The starting design is a helical minibinder of 72 residues that lays its second helix across a peptidase M23 domain-containing protein from Microbacteriaceae. All structures and outcomes described here are computed, not measured.

Target: MPRWSWPVPSPHDVIRGYDAPEMVWSPGHRGIDIAAAPGAIVHAPDSGRVHFTGTVVDRPVLSLEHAGGVLSSFEPVDATVAAGEAVSRGQAIGILRPGHCPESACLHLGARVDGDYVSPLLLLGELPPSVLLPTESLP

Starting design: QEEPSIDILEEIDEDTLYDVLFQNIEDGNLKVVVFLREYSPELAKKIKESLLKVHGRSPESIERFIRELEEQ

A model of the two together, with the target as the first chain:
């Protein structure tokens, strides 16, 4: 069983893959973009605790801390859980809002392990079918 | 009351902050310019310098962000 379950319903269409930033302040893509309609219920990919919830600029952000130094992040998501609250794998944790992937709407899902970004696809148990590439190349 | 700003940023970790800011910039949300001017002109400069180091064509949203940020 993969460490993470998908936070939105099938078909799990990843429309933009992970692209590791060189430095903390560098551009890149600190997660994957998964197609989903605004109003979709977002579910915890693993059991854990709400790490952060709040609005930055005008974008609602939610993150969870999990066992083993793992952190998940979700935007644009209005949390239905409060900071510090324990959550179970598969639990509803928020509602997807518009504003990301303007023409197709999507969830930006991020993953960190021991403070370092990784492709969320690694935790979801997904690998490219034809090639194993460095994590910054994975969808 | 007020726009979320200094208080929330003391609770947010730096990596999450950069993630949200870059996603807003790439999505063309120019409210990020207003936010950065109010929150930290130093952070705005650091982000601009980082974006300028990327060679090749930048998306229109990034070029618009840089242009708006340089307006004073």
């Amino acid at each position: 069983m993969p460490r993470w379950s998908w936070p939105v319903p099938s078909p799990h269409d990843v429309i933009r893959g992970y692209d590791a930033p060189e430095m903390v302040w560098s551009p890149g893509h600190r997660g994957i973009d998964i197609a989903a309609a605004p109003g979709a219920i977002v579910h915890a990919p693993d059991s854990g605790r709400v790490h952060f919830t709040g609005t930055v600029v005008d974008r609602p952000v939610l993150s969870l801390e999990h066992a083993g130094g793992v952190l998940s992040s979700f935007e644009p998501v209005d949390a239905t859980v409060a900071a510090g609250e324990a959550v179970s794998r598969g639990q509803a944790i928020g509602i997807l809002r518009p504003g990301h992937c303007p023409e197709s709407a999507c969830l930006h899902l991020g993953a960190r392990v021991d403070g370092d970004y990784v492709s969320p696809l690694l935790l979801l148990g997904e690998l490219p079918p034809s090639v194993l590439l460095p994590t910054e190349s994975l969808p | 009351q007020e726009e979320p700003s200094i208080d929330i940023l003391e609770e947010i970790d730096e990596d999450t902050l950069y993630d949200v800011l870059f996603q807003n910039i790439e999505d063309g949300n120019l409210k990020v310019v207003v936010f950065l001017r109010e929150y930290s002109p130093e952070l705005a400069k650091k982000i601009k310098e980082s974006l300028l180091k990327v060679h090749g064509r930048s998306p229109e949203s990034i070029e618009r962000f840089i242009r708006e940020l340089e307006e004073q």

On helix 2, binder D19 and Q23 reach a polar patch around target E75 and H108, while Y18 and F22 lean on the target loop from V24 to R30. Binder acids pair with target R16, R59 and R112. Each new design is made from, and compared with, the best so far, called the template.

What happens with I8N in helix 1 and N24W in helix 2? Computed binding goes down sharply, and the binder cannot be placed reliably. I8 had covered target F52, G54 and T55, while N24 only grazed target V56 to R59. Tryptophan may be too bulky there, though neither mutation is tested alone.

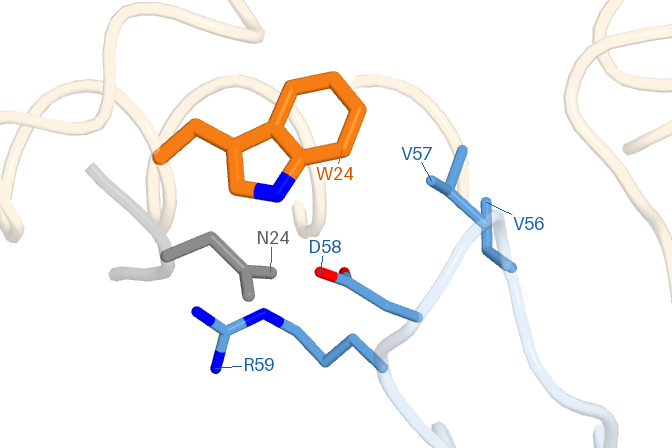
N24W beside target V56, V57, D58 and R59, with the old side chain gray, the new one orange and target residues blue. Here and below, any dashes link polar atoms that lie close in one sampled model; the text goes by what most predictions agree on, which may be fewer bonds.

Do E3L, near the N-terminus, and Y18L, in helix 2, make a difference? Predicted affinity stays about level, and the template is kept. Position 3 makes no lasting contact either way. Leucine rests on target V24 and W25 as tyrosine did, suggesting that the aromatic ring is dispensable.

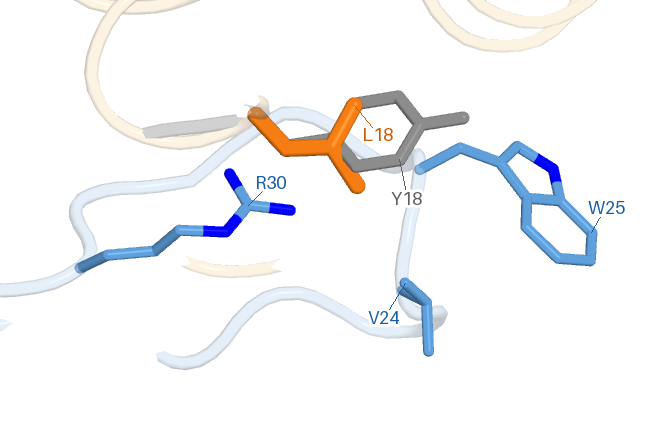
Y18L beside target V24, W25 and R30.

How does E14V in helix 2 fare with N29K in the following loop? The pair is predicted to weaken binding greatly, leaving no dependable pose. E14 had touched target V24, and N29 had hydrogen-bonded to target D58. Lysine might seem a natural partner for that acid, but opposite charges do not guarantee a fit.

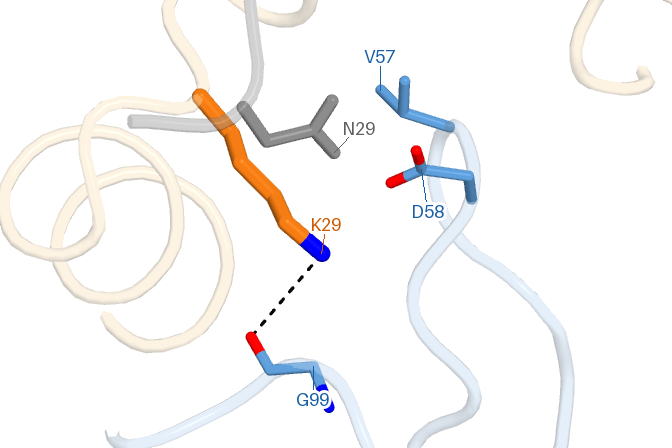
N29K near target V57, D58 and G99.

What about the hydrophobic swaps I12L, L21F and V54I? Predicted affinity decreases steeply. Loop positions 12 and 54 still meet target F52 and P27, respectively, and F21 now presses on target V56 and V57. With only peripheral contacts lost elsewhere, the interface offers no clear explanation.

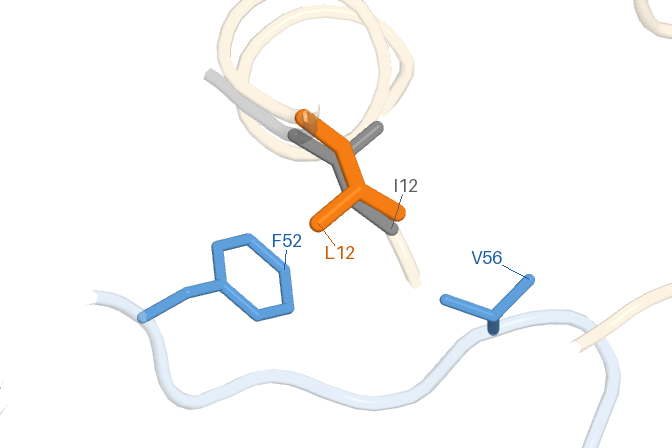
I12L beside target F52 and V56.

What if E26K and D27G replace neighboring acids in helix 2? Computed binding goes far down, with no reliable placement. E26 had formed a salt bridge with target R16, while D27 had paired with target R59 and hydrogen-bonded to H100. Neither lysine nor glycine can offer those arginines a negative charge.

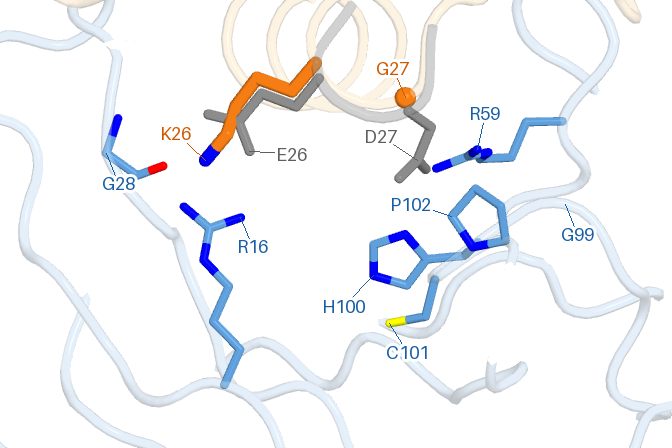
D27G and E26K laid onto the template's pose, near target R16, R59 and H100.

How do V20L and Q23R in helix 2 combine with L51Q in helix 4? They are predicted to weaken binding severely, and the pose becomes uncertain. V20 had sat on target V56 and V61, Q23 against E75 and H108, and L51 on P27. Larger side chains may crowd the center of the interface.

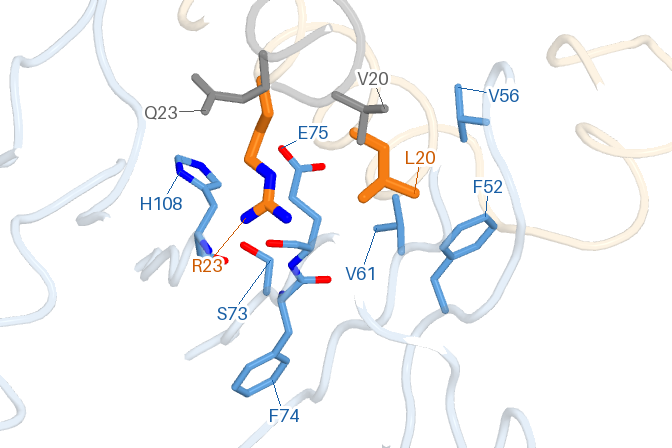
Q23R and V20L laid onto the template's pose, near target V56, V61, E75 and H108.

What if D19E lengthens one central side chain while Q23N shortens another? Predicted affinity increases, and this design becomes the template. D19 had hydrogen-bonded to target H108 while lying near the like charge of E75. E19 keeps that bond and adds others to target S73 and Y117, plausibly through its longer reach. N23 also holds target H108 and trades a hydrogen bond with H100 for one with E75. Either mutation, or both, could be responsible.

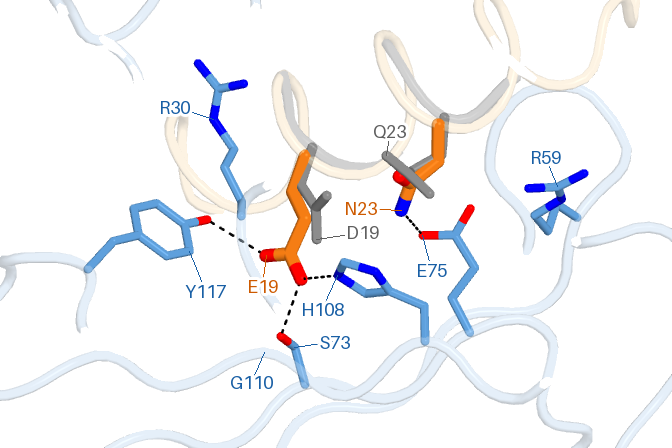
D19E and Q23N among target R30, S73, E75, H108 and Y117.

Where do I8L, E19W and K46T, each in a different helix, lead? Computed binding goes down heavily. W19 spreads across the target's strands but gives up glutamate's hydrogen bonds to S73, H108 and Y117, so bulk seems a poor substitute for polar pairing. Binder positions 8 and 46 also disengage, and D15 loses its salt bridge to target R112.

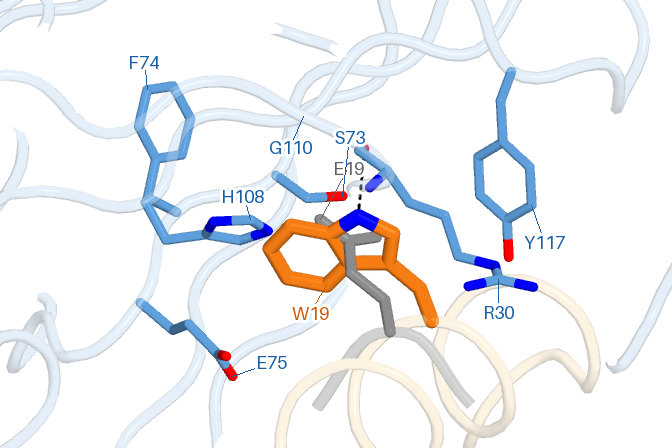
E19W among target R30, S73, E75, H108 and Y117.

What comes of D7E in helix 1, D15Q in helix 2 and the loop mutation V54R? Computed binding goes up, and all three enter the template. Q15 gives up the salt bridge to target R112 but stays against R112 and Y117 and gains a hydrogen bond to the G115 backbone. E7 remains off the interface, and R54 lies on target P27 as valine did. The new bond is a plausible cause, though not an isolated one.

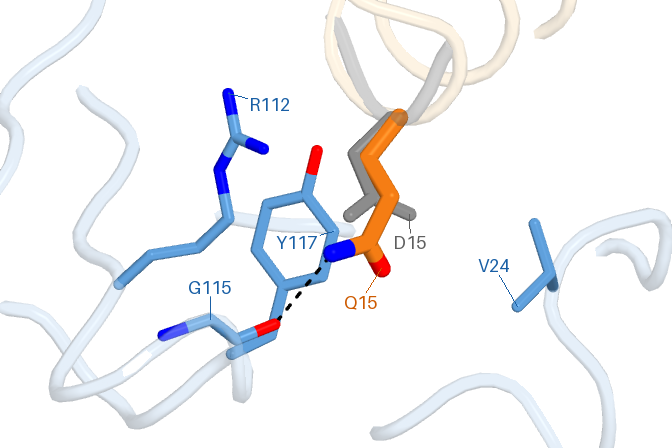
D15Q beside target R112, G115 and Y117.

How does this template respond to T16L and F22N in helix 2, plus N29H? Predicted affinity decreases greatly, and the binder shifts. L16 exchanges a hydrogen bond to target R112 for contact with F52 and S63, and H29 loses the bond to target D58. N22 finds new hydrogen bonds, but these may not repay the loss of phenylalanine's packing against target W25 and P27.

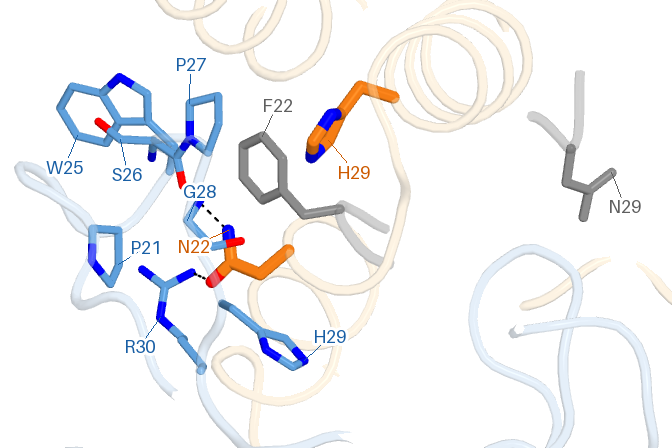
F22N and N29H beside the target stretch from W25 to R30.

And if F22N comes instead with the loop mutations I6L and I12V? Computed binding again goes down sharply. L6 stays clear of the target and V12 retains target F52, but N22 only hydrogen-bonds to the target G28 backbone. Binder K46 and S50 also lose interactions with target W25. The missing ring is the likeliest cause.

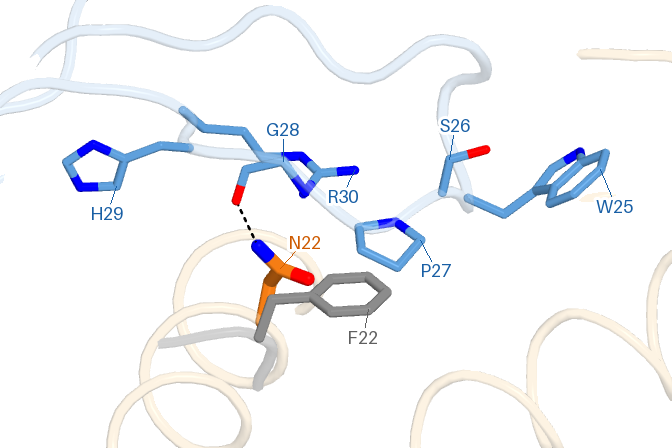
F22N near target W25, P27, G28 and R30.

What is the effect of I8P, E26R and F35Y, spread over three helices? Computed binding is essentially unchanged, so the template stands. P8 lets go of target F52 and G54, R26 rests on target R16 despite their like charges, and Y35 stays on target V57. Binder I8 and E26 thus look replaceable, which casts suspicion on D27G in the earlier pairing with E26K.

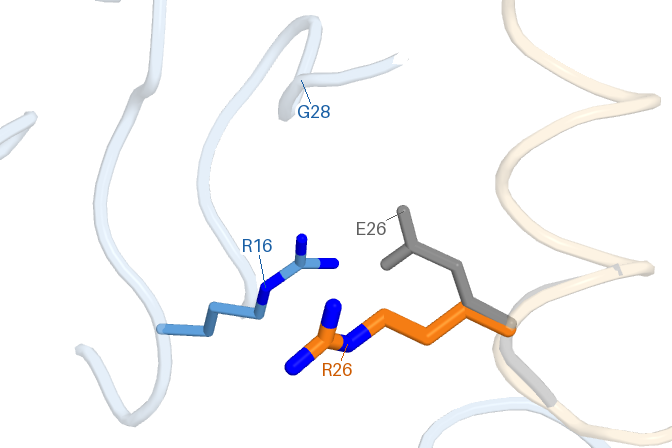
E26R beside target R16 and G28.

What follows from D13W, just before helix 2, and V20K within it? They are predicted to weaken binding drastically, and no trustworthy pose emerges. D13 had paired with target R112, and V20 had nestled against target V56, V61 and E75. The salt bridge is no longer possible, and a long, charged lysine probably fits poorly between those valines.

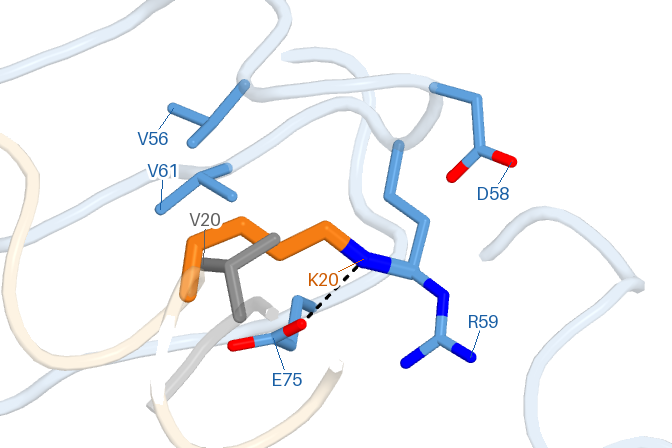
V20K near target V56, R59, V61 and E75.

How do L17E, Y18R and L21I play out along helix 2? Predicted affinity decreases by a wide margin, and the pose moves. Positions 17 and 21 lose their light touch on target V56 and V57, while R18 still lies against target V24 and W25. New charges may disturb how the helix sits, although the contacts do not establish this.

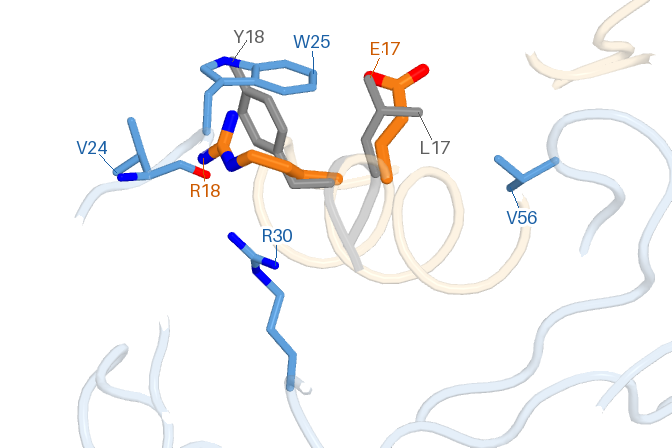
Y18R and L17E near target V24, W25, R30 and V56.

What do N23D and N24A in helix 2 do alongside V32A in helix 3? Computed binding goes down. The alanines still touch target R59 and V57. D23 keeps its hydrogen bond to target H108 but loses the one to E75, and its charge now sits near target D33 and E75, making repulsion a reasonable guess.

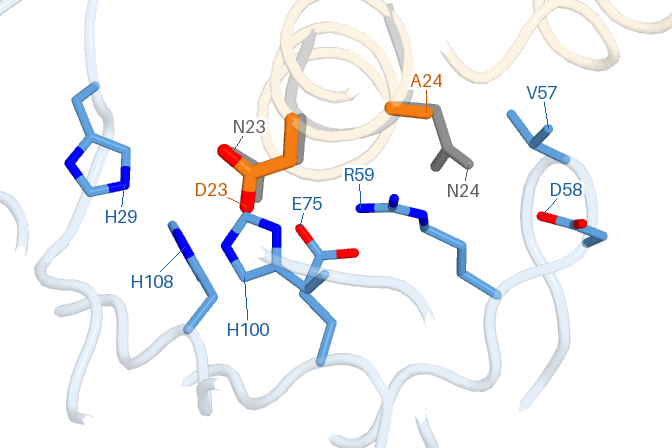
N23D and N24A among target R59, E75, H100 and H108.

What if N24A is paired with L21S? This too is predicted to weaken binding. A24 stays against target R59, but S21 no longer brushes target V57, and binder K31 packs less against target D58. Since N24A appears in both designs, it may contribute to both declines.

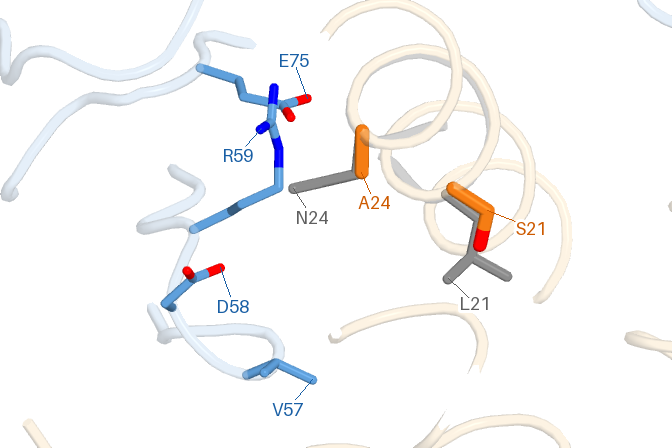
N24A and L21S near target V57, D58 and R59.

How does the design fare with I8R and E11L in helix 1, plus D27E? Predicted affinity decreases sharply. R8 and L11 merely skim target F52. E27 keeps its links to target R59 and H100 but loses aspartate's hydrogen bond to the C101 backbone and its contact with P102. Length may matter here, though the helix 1 mutations could share the blame.

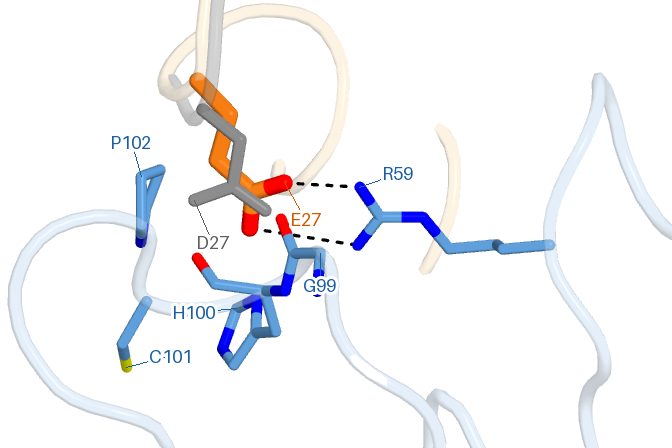
D27E beside target R59, H100, C101 and P102.

Do S5H, E11Y and I12V, in and around helix 1, change the picture? Computed binding holds about steady, and the template is retained. H5 grazes target V57 and D58, Y11 only brushes target F52, and V12 covers F52 as isoleucine did. This edge appears to tolerate some variation.

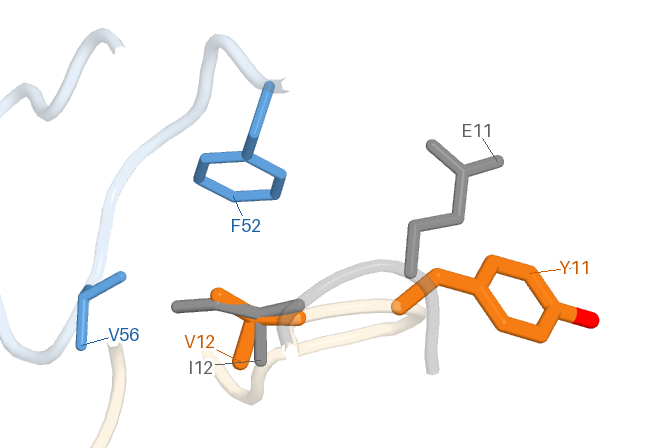
I12V and E11Y beside target F52 and V56.

The best design overall carries D7E, D15Q, D19E, Q23N and V54R. It has higher predicted affinity than the start and a confidently modelled interface.

Final design: QEEPSIEILEEIDEQTLYEVLFNNIEDGNLKVVVFLREYSPELAKKIKESLLKRHGRSPESIERFIRELEEQ

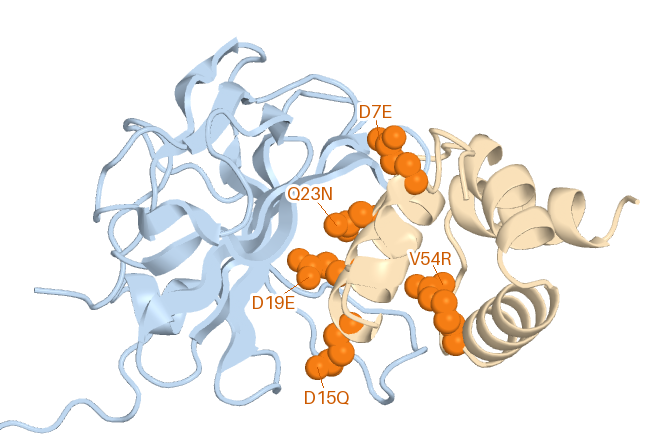
The final complex, with the target pale blue, the binder pale orange and side chains that differ from the start as orange spheres.

The predictions favor a binder whose second helix matches the target's polar center in both reach and charge. That means glutamate at 19 for target S73, H108 and Y117, together with neutral asparagine at 23 beside target E75. They also favor a short acid at 27 for target R59, H100 and C101, and glutamine at 15 appears well suited to the target G115 backbone.

Around this center, the favored pattern is a compact valine at 20 against target V56 and V61, phenylalanine at 22 against target W25 and P27, and tyrosine or leucine at 18. Binder D13 and T16, which hold target R112, are best kept, as are L21, N24 and N29, while positions 8, 11, 26 and 35 accept some substitutions. Because the mutations come in groups, these preferences are inferences, but the predictions argue against bulky residues at 19, 20 and 24, a charge at 23, and removal of the ring at 22.